# Fitting a minibinder to a four-helix copper-binding protein

The starting design was a 69-residue minibinder that laid two helices against a four-helix bundle copper-binding protein from Alphaproteobacteria. All structures and outcomes here were computed, and none was tested experimentally.

Target sequence: MSAMNRRSALGLGAGALLTGPAFAANATTGHETHHKAAAASTGPKPWETHADLIKVLNHCVATSEACLQHCLDAMNMGDNSLYECSQRVRETKALCEATRTLANAGSLHFEAIAAVCNDSCKSCRSECEKHAGHHAICGTCADSCEDVIKQLEG

Starting binder: GDDDDEDYDKKQYKEFKLEAMLEVIGELAWALKDILRNSSSKDGKKLAKKLKKVLRSMFKEVLDYLADS

Co-folded model of the target and the binder:
């Protein structure tokens, strides 16, 4: 399910171009309807329904991973002020990943996990904002969390 | 025949959805373990409680599916 979905790419070429107008003609009801059945089956897929959310979740996963590595590096160098940030970022990364997976799958559990993810993003944003002045990646992560919150709250 | 092939395809689809659910449960179970071991804050305890409830519900669905199979 995860990687395979839009083989519809096959239709890219031809349909585009040209064949509209004129001959179009020729579209008798049955024939055209028959060939257009594939198009008629294109109701929204879960990854289309959640496309904007998935976009911000992808970004949040990426920035939270980078932020986590930065927090770990800073703590290894003696800056333990980033400990809480590292924990909130780790939680948020995991929850954004899970929410993304369930959104793509159209899972019945999507709404419940998204609510947990939203709470995690709020805590992560708040903690990361404390460090944004000295750690640019923390600011970037806080912004990513804010984008997820906005998508989930509407 | 054809009916058997169609049943096989539907079974494979359900197994793929089940596999994705199990992967998420596993990742979140590890996250929950870390949250519980590393969080003494009130917010962390609330997050863990909510996550535990969702995980219990997800795992129940998996068990119900397996019992019906």
């Amino acid at each position: 399910m995860s990687a395979m979905n839009r083989r519809s790419a096959l239709g890219l070429g031809a349909g585009a171009l040209l064949t509209g107008p004129a001959f179009a003609a020729n579209a008798t009801t049955g024939h055209e309807t028959h060939h257009k059945a594939a198009a008629a089956s294109t109701g929204p897929k879960p990854w289309e329904t959640h496309a904007d959310l998935i976009k911000v979740l992808n970004h949040c996963v990426a920035t939270s991973e980078a932020c986590l590595q930065h927090c770990l590096d800073a703590m290894n160098m003696g800056d333990n002020s980033l400990y809480e940030c590292s924990q909130r970022v780790r939680e948020t990364k995991a929850l954004c990943e899970a929410t993304r997976t369930l959104a793509n799958a159209g899972s019945l559990h999507f709404e419940a996990i998204a609510a947990v993810c939203n709470d995690s993003c709020k805590s992560c944003r708040s903690e990361c904002e404390k460090h944004a002045g000295h750690h640019a990646i923390c600011g970037t992560c806080a912004d990513s969390c804010e984008d997820v919150i906005k998508q989930l709250e509407g | 025949g054809d009916d058997d092939d169609e049943d096989y395809d539907k079974k494979q689809y359900k197994e793929f959805k089940l596999e994705a659910m199990l992967e998420v449960i596993g990742e979140l179970a590890w996250a929950l373990k870390d949250i519980l071991r590393n969080s003494s804050s009130k917010d962390g305890k609330k997050l863990a409680k909510k996550l535990k409830k969702v995980l219990r519900s997800m795992f129940k669905e998996v068990l119900d599916y397996l019992a019906d199979s």

On binder helix 1, Val24 and Leu28 covered a largely hydrophobic patch formed by the target's Leu95, Ala98, Thr101, Leu102 and Ile113, while Asp34 formed a salt bridge with target Arg90. Helix 2 ran past the target's Ser120, Asp119 and Val116 to His109, where binder Met21, Met58 and Glu61 gathered.

Each mutant was built from the working design, the best so far, and compared with it.

## The rim and helix 2

When asparagine 38 to leucine and serine 57 to alanine were modeled, the complex was essentially unaffected. Leu38 rested on target Gln87 as asparagine had, and position 57 still only grazed target His109. The starting design stayed.

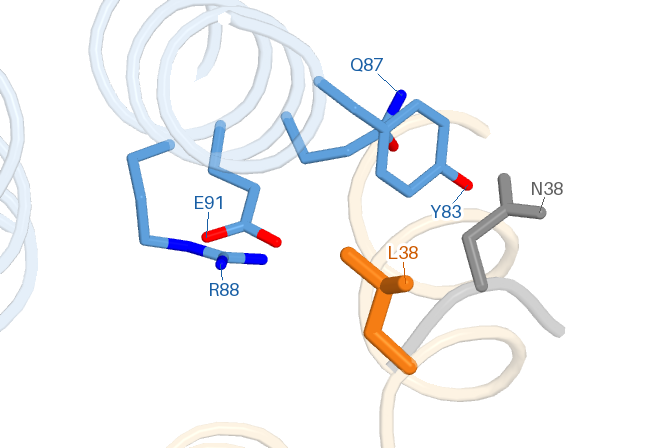
Asparagine 38 to leucine beside target Tyr83, Gln87, Arg88 and Glu91, with the old side chain gray, the new one orange and the target's residues blue. Here and below, any dashes link polar atoms that lie close in one sampled model; the discussion ignores those that don't recur across predictions.

The predicted consequence of leucine 47 to methionine and methionine 58 to phenylalanine was weakened binding. The original residues had leaned on target Ser120 and His109, respectively. A rigid ring may have fitted poorly beside the histidine, but the mutant had no reliable placement to inspect.

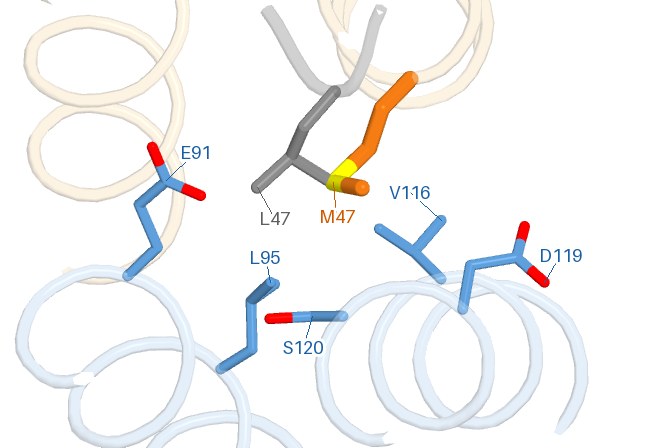
Leucine 47 to methionine, with target Glu91, Leu95, Val116, Asp119 and Ser120.

After leucine 51 to arginine and methionine 58 to glutamine, the expected affinity was lower. Both put polar groups where hydrophobic side chains had met the target, at Val116 and His109. That plausibly cost packing, though the binder's position was uncertain.

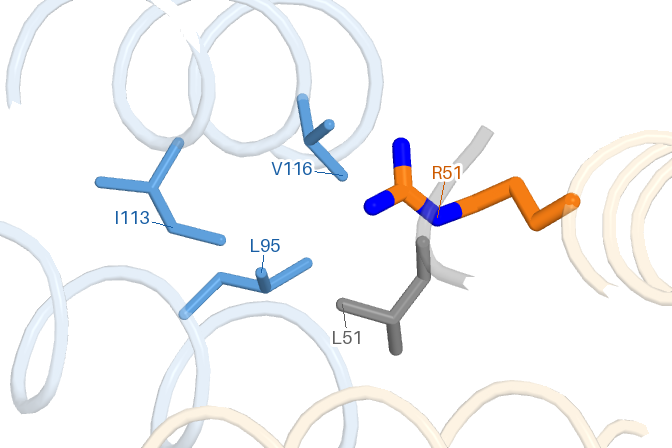
Leucine 51 to arginine, overlaid on the earlier pose, with target Leu95, Ile113 and Val116.

## The face of helix 1

When lysine 17 to arginine and alanine 31 to leucine were modeled, the complex was stabilized. Ala31 had hardly reached target Ala94, whereas Leu31 nestled against Glu91, Ala94 and Leu95. Binder Arg17 made no lasting contact, so filling space at 31 was the likelier cause, though it was not tested alone. The binder shifted, and its Leu47 left target Ser120 for Glu91 and Leu95. This mutant became the working design.

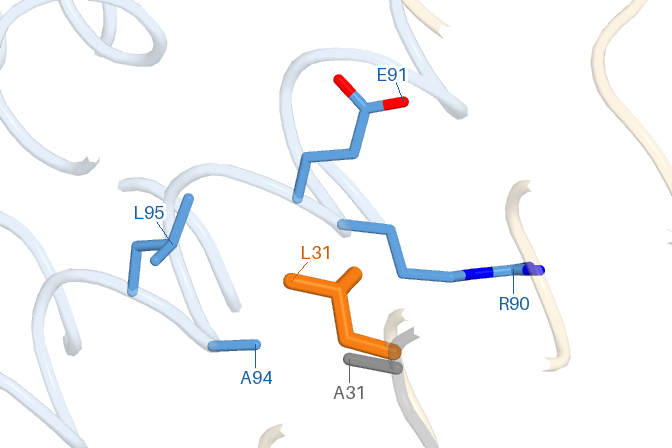
Alanine 31 to leucine, with the old binder overlaid on the new pose, near target Arg90, Glu91, Ala94 and Leu95.

The computed consequence of glutamate 19 to isoleucine and valine 24 to alanine was greatly weakened binding. Binder Glu19 had no regular partner, but Val24 had sat against target Ala98, Thr101 and Leu102. Shrinking it probably left a gap, although no dependable structure emerged.

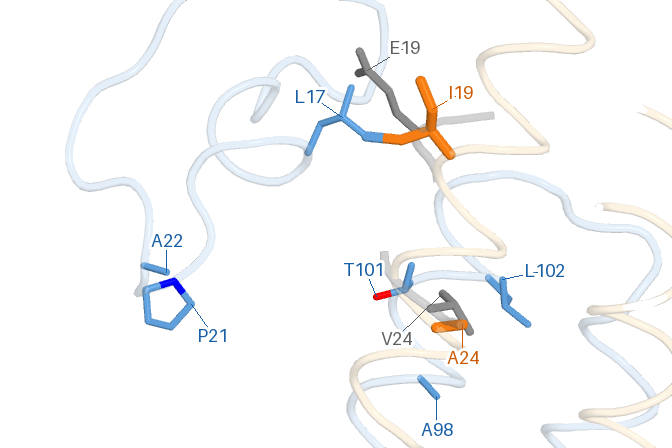
Valine 24 to alanine and glutamate 19 to isoleucine, with target Leu17, Ala98, Thr101 and Leu102.

## Across both helices

After leucine 47 to alanine and glutamate 61 to proline, the predicted affinity was far lower, and the binder found no convincing position. Alanine offered little to replace the leucine's packing on target Glu91 and Leu95. Proline could not supply the glutamate's hydrogen bond to target His109, and it tends to disrupt helices.

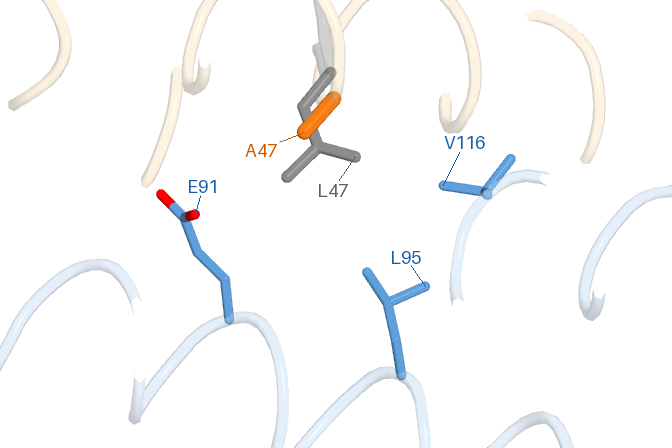
Leucine 47 to alanine, overlaid on the earlier pose, with target Glu91, Leu95 and Val116.

When methionine 21 to tyrosine and leucine 47 to glutamine were modeled, the complex was destabilized. Tyr21 kept target His109, reached Leu102 and hydrogen-bonded to Ser107. However, Gln47 gave up target Glu91 and Leu95 and only skimmed Val116, Asp119 and Ser120, while binder Ile35 slipped off Glu91. Those losses may have outweighed the tyrosine's gains.

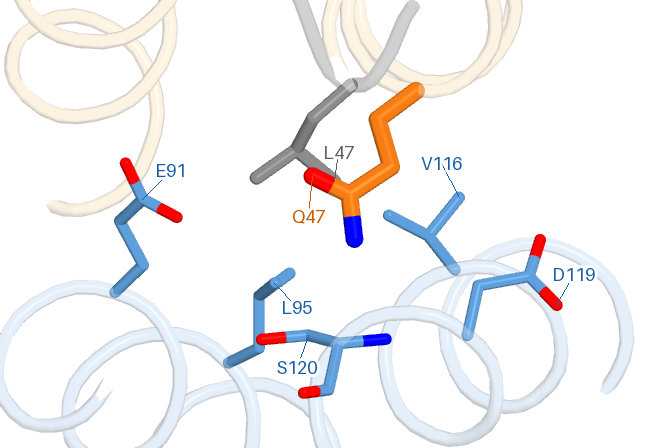
Leucine 47 to glutamine, with target Glu91, Leu95, Val116, Asp119 and Ser120.

The predicted consequence of glutamate 23 to glutamine and leucine 51 to proline was severely weakened binding, with no trustworthy arrangement. The old residues had only brushed the target, Glu23 at Thr101 and Leu51 at Leu95 and Val116. A proline distorting helix 2 was therefore a likelier culprit than lost contacts.

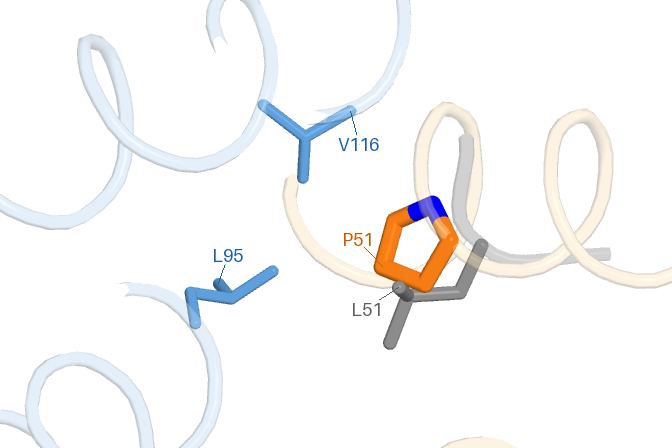
Leucine 51 to proline, overlaid on the earlier pose, with target Leu95 and Val116.

After glutamate 19 to tryptophan and glutamate 23 to threonine, the computed affinity was lower. Neither new residue engaged the target consistently, the faint touch on its Thr101 disappeared, and the binder moved. The contacts did little to explain this result.

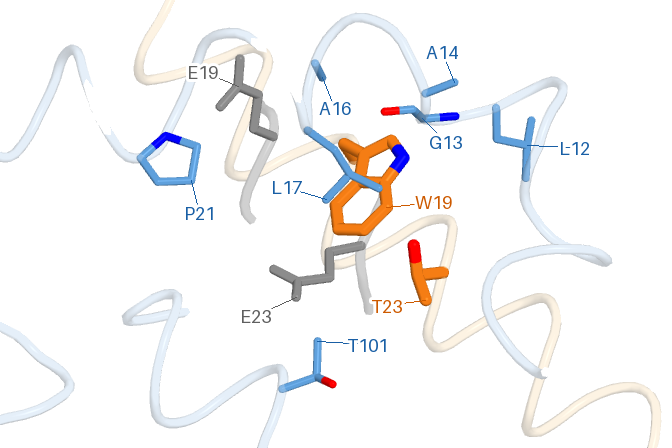
Glutamate 19 to tryptophan and glutamate 23 to threonine, with target Ala16, Leu17, Pro21 and Thr101.

## Around the target's Glu91

When leucine 47 to arginine was modeled, the complex was stabilized. Leucine had lain against target Glu91 and Leu95. With the binder repositioned, arginine formed a salt bridge with Glu91 and stretched along Asp119 and Ser120. A long, positive side chain apparently suited this acidic spot, despite the nearby target Arg88. The working design now carried Arg47.

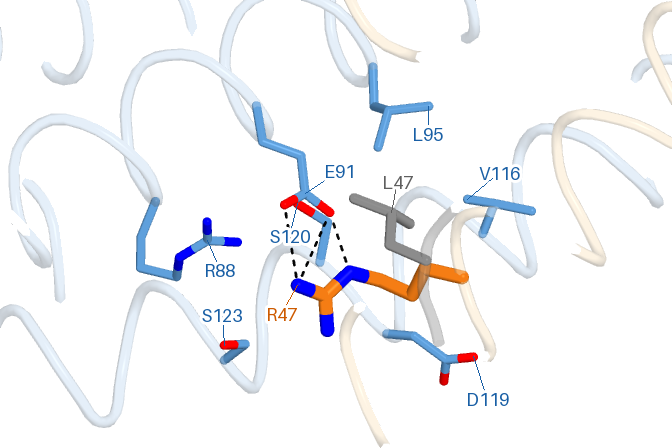
Leucine 47 to arginine, with target Arg88, Glu91, Asp119 and Ser120.

The expected consequence of leucine 31 to tyrosine and arginine 47 to glutamate was much weaker binding. No credible complex formed. Tyrosine may have crowded the leucine's site at target Glu91, Ala94 and Leu95, while glutamate reversed the charge behind the salt bridge.

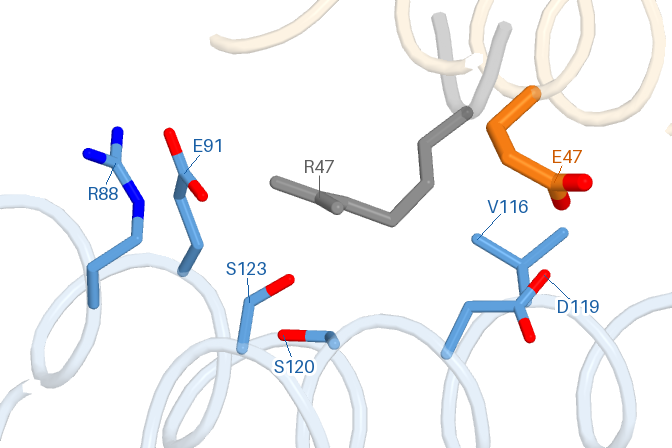
Arginine 47 to glutamate, with target Arg88, Glu91, Asp119 and Ser120.

## The hydrophobic center and its polar borders

After leucine 28 to alanine, the predicted affinity was lower. Leucine had covered target Ala94, Leu95 and Ala98, and alanine held none of them, suggesting that this position needed reach. As the binder shifted, its Asn38 lost a hydrogen bond to target Tyr83, and its Met58 left target Leu102.

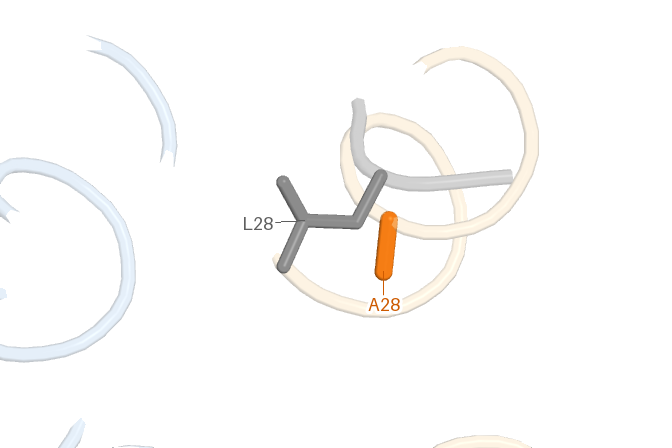
Leucine 28 to alanine, with the old binder overlaid on the new pose and no target residue near enough to draw.

When glutamate 6 to phenylalanine and aspartate 34 to glutamate were modeled, the complex was destabilized. Binder position 6, in a loop, had no stable contact either way. Glu34 kept the charge but lost the salt bridge to target Arg90, so length seemed to matter. The binder also moved, breaking Asn38's hydrogen bonds to target Tyr83 and Gln87.

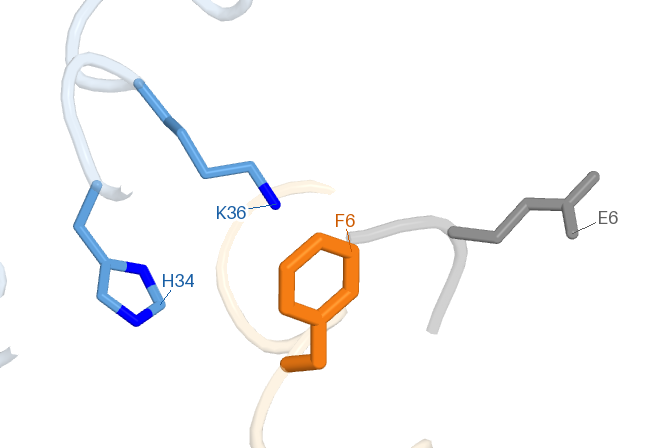
Glutamate 6 to phenylalanine, with the old binder overlaid on the new pose, near target His34 and Lys36.

The predicted consequence of arginine 47 to glutamate, this time alone, was sharply weakened binding. Glu47 still touched target Ser120, but faced Glu91 with a like charge instead of a salt bridge, which pointed to repulsion. Binder Asn38 again lost its hydrogen bonds, and a new contact between binder Leu51 and target Val116 did not compensate.

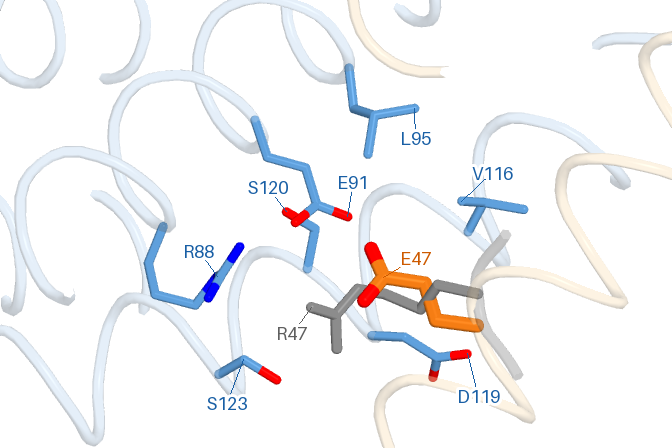
Arginine 47 to glutamate, with target Arg88, Glu91, Leu95, Asp119 and Ser120.

After leucine 28 to phenylalanine and glutamate 61 to aspartate, the modeled affinity was lower. Both kept their target partners: Ala94, Leu95 and Ala98 for Phe28, and His109 for Asp61. Yet binder Leu31 lost its hold on target Glu91, Ala94 and Leu95, perhaps because the ring propped that stretch of helix away.

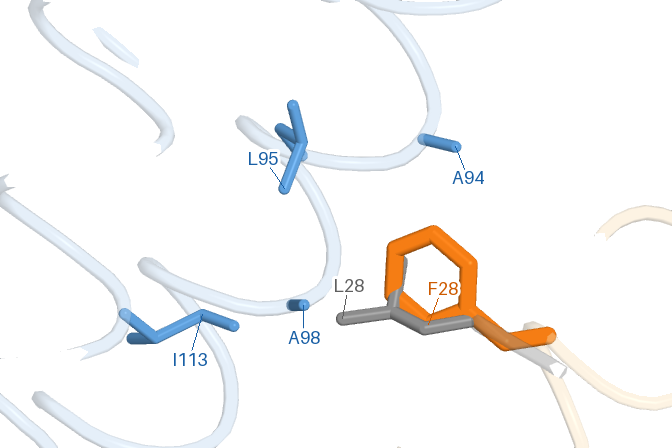
Leucine 28 to phenylalanine, with target Ala94, Leu95, Ala98 and Ile113.

When glutamate 27 to tyrosine and asparagine 38 to tyrosine were modeled, the complex was destabilized. Tyr27 replaced a like-charge encounter with target Glu97 by packing against it, but Tyr38 abandoned the hydrogen bonds to target Tyr83 and Gln87. Binder Leu28 also traded target Ala94 and Leu95 for Ile113. Fresh contacts between helix 2 and target Val116 were evidently not enough.

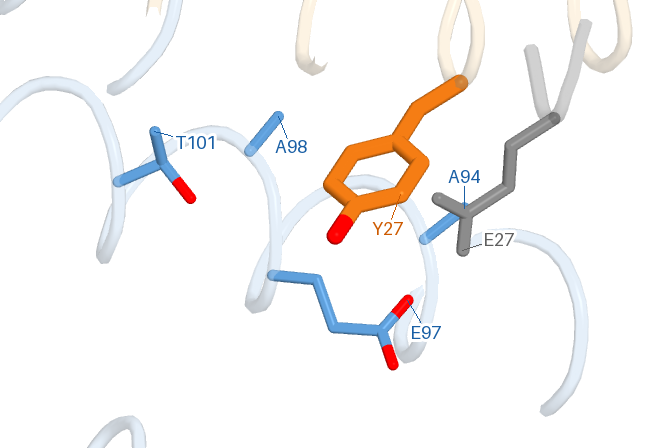
Glutamate 27 to tyrosine, with target Ala94, Glu97, Ala98 and Thr101.

The computed consequence of leucine 28 to methionine and glycine 44 to serine was strengthened binding. Flexible Met28 preserved the contacts with target Ala94, Leu95 and Ala98, and Ser44 hydrogen-bonded to target Arg88 and Glu91, where glycine had no steady partner. In the shifted pose, binder Asp43 hydrogen-bonded to target Ser123 but neared the like-charged Asp119. Binder Arg47 formed salt bridges with both Glu91 and Asp119, while Asn38 lost its hydrogen bonds. Neither replacement could be credited alone, and both were kept.

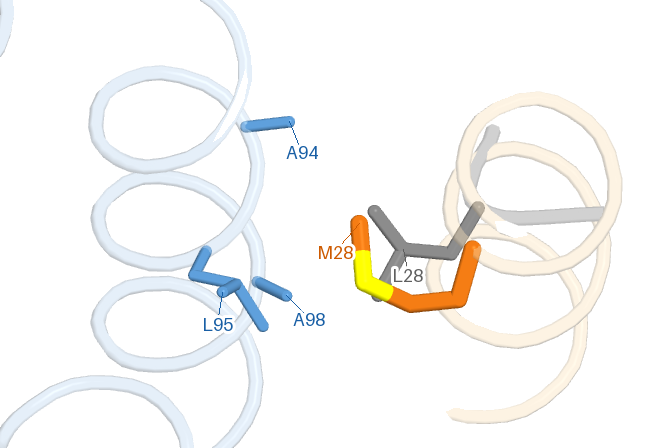
Leucine 28 to methionine, with the old binder overlaid on the new pose, near target Ala94, Leu95 and Ala98.

## What this target wants

That last mutant was the best overall, with a confidently modeled interface and far better predicted binding than the start. It carried the new binder residues Arg17, Met28, Leu31, Ser44 and Arg47.

Final binder: GDDDDEDYDKKQYKEFRLEAMLEVIGEMAWLLKDILRNSSSKDSKKRAKKLKKVLRSMFKEVLDYLADS

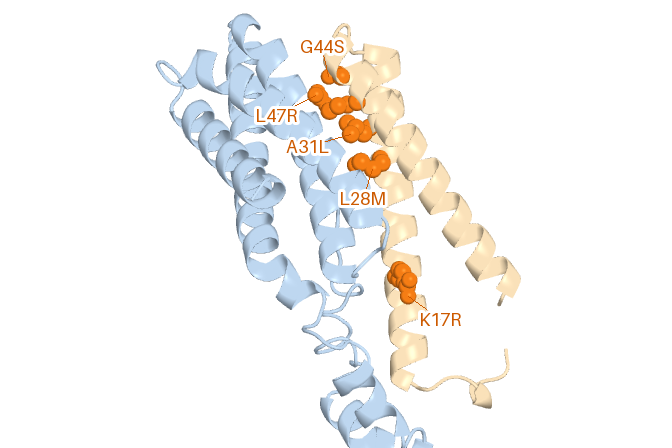
The final complex, with the target pale blue, the binder pale orange and side chains that differ from the start as orange spheres.

The predictions favored medium-sized hydrophobic side chains along binder helix 1: valine at 24, methionine or leucine at 28 and leucine at 31, covering the target from Ala94 to Leu102. Binder Met21, Met58 and Glu61 held target His109, with Val54 against target Ala112 and Ile113.

At the polar end, they favored arginine at binder position 47 between target Glu91 and Asp119, a small hydrogen-bonding serine at 44, and aspartate at 34 opposite target Arg90.

The clearest things to avoid were a negative charge at binder position 47 and alanine at 28, each tested alone. Paired replacements also argued, less directly, against shrinking 24, aromatic rings at 28 or 31, and proline in helix 2.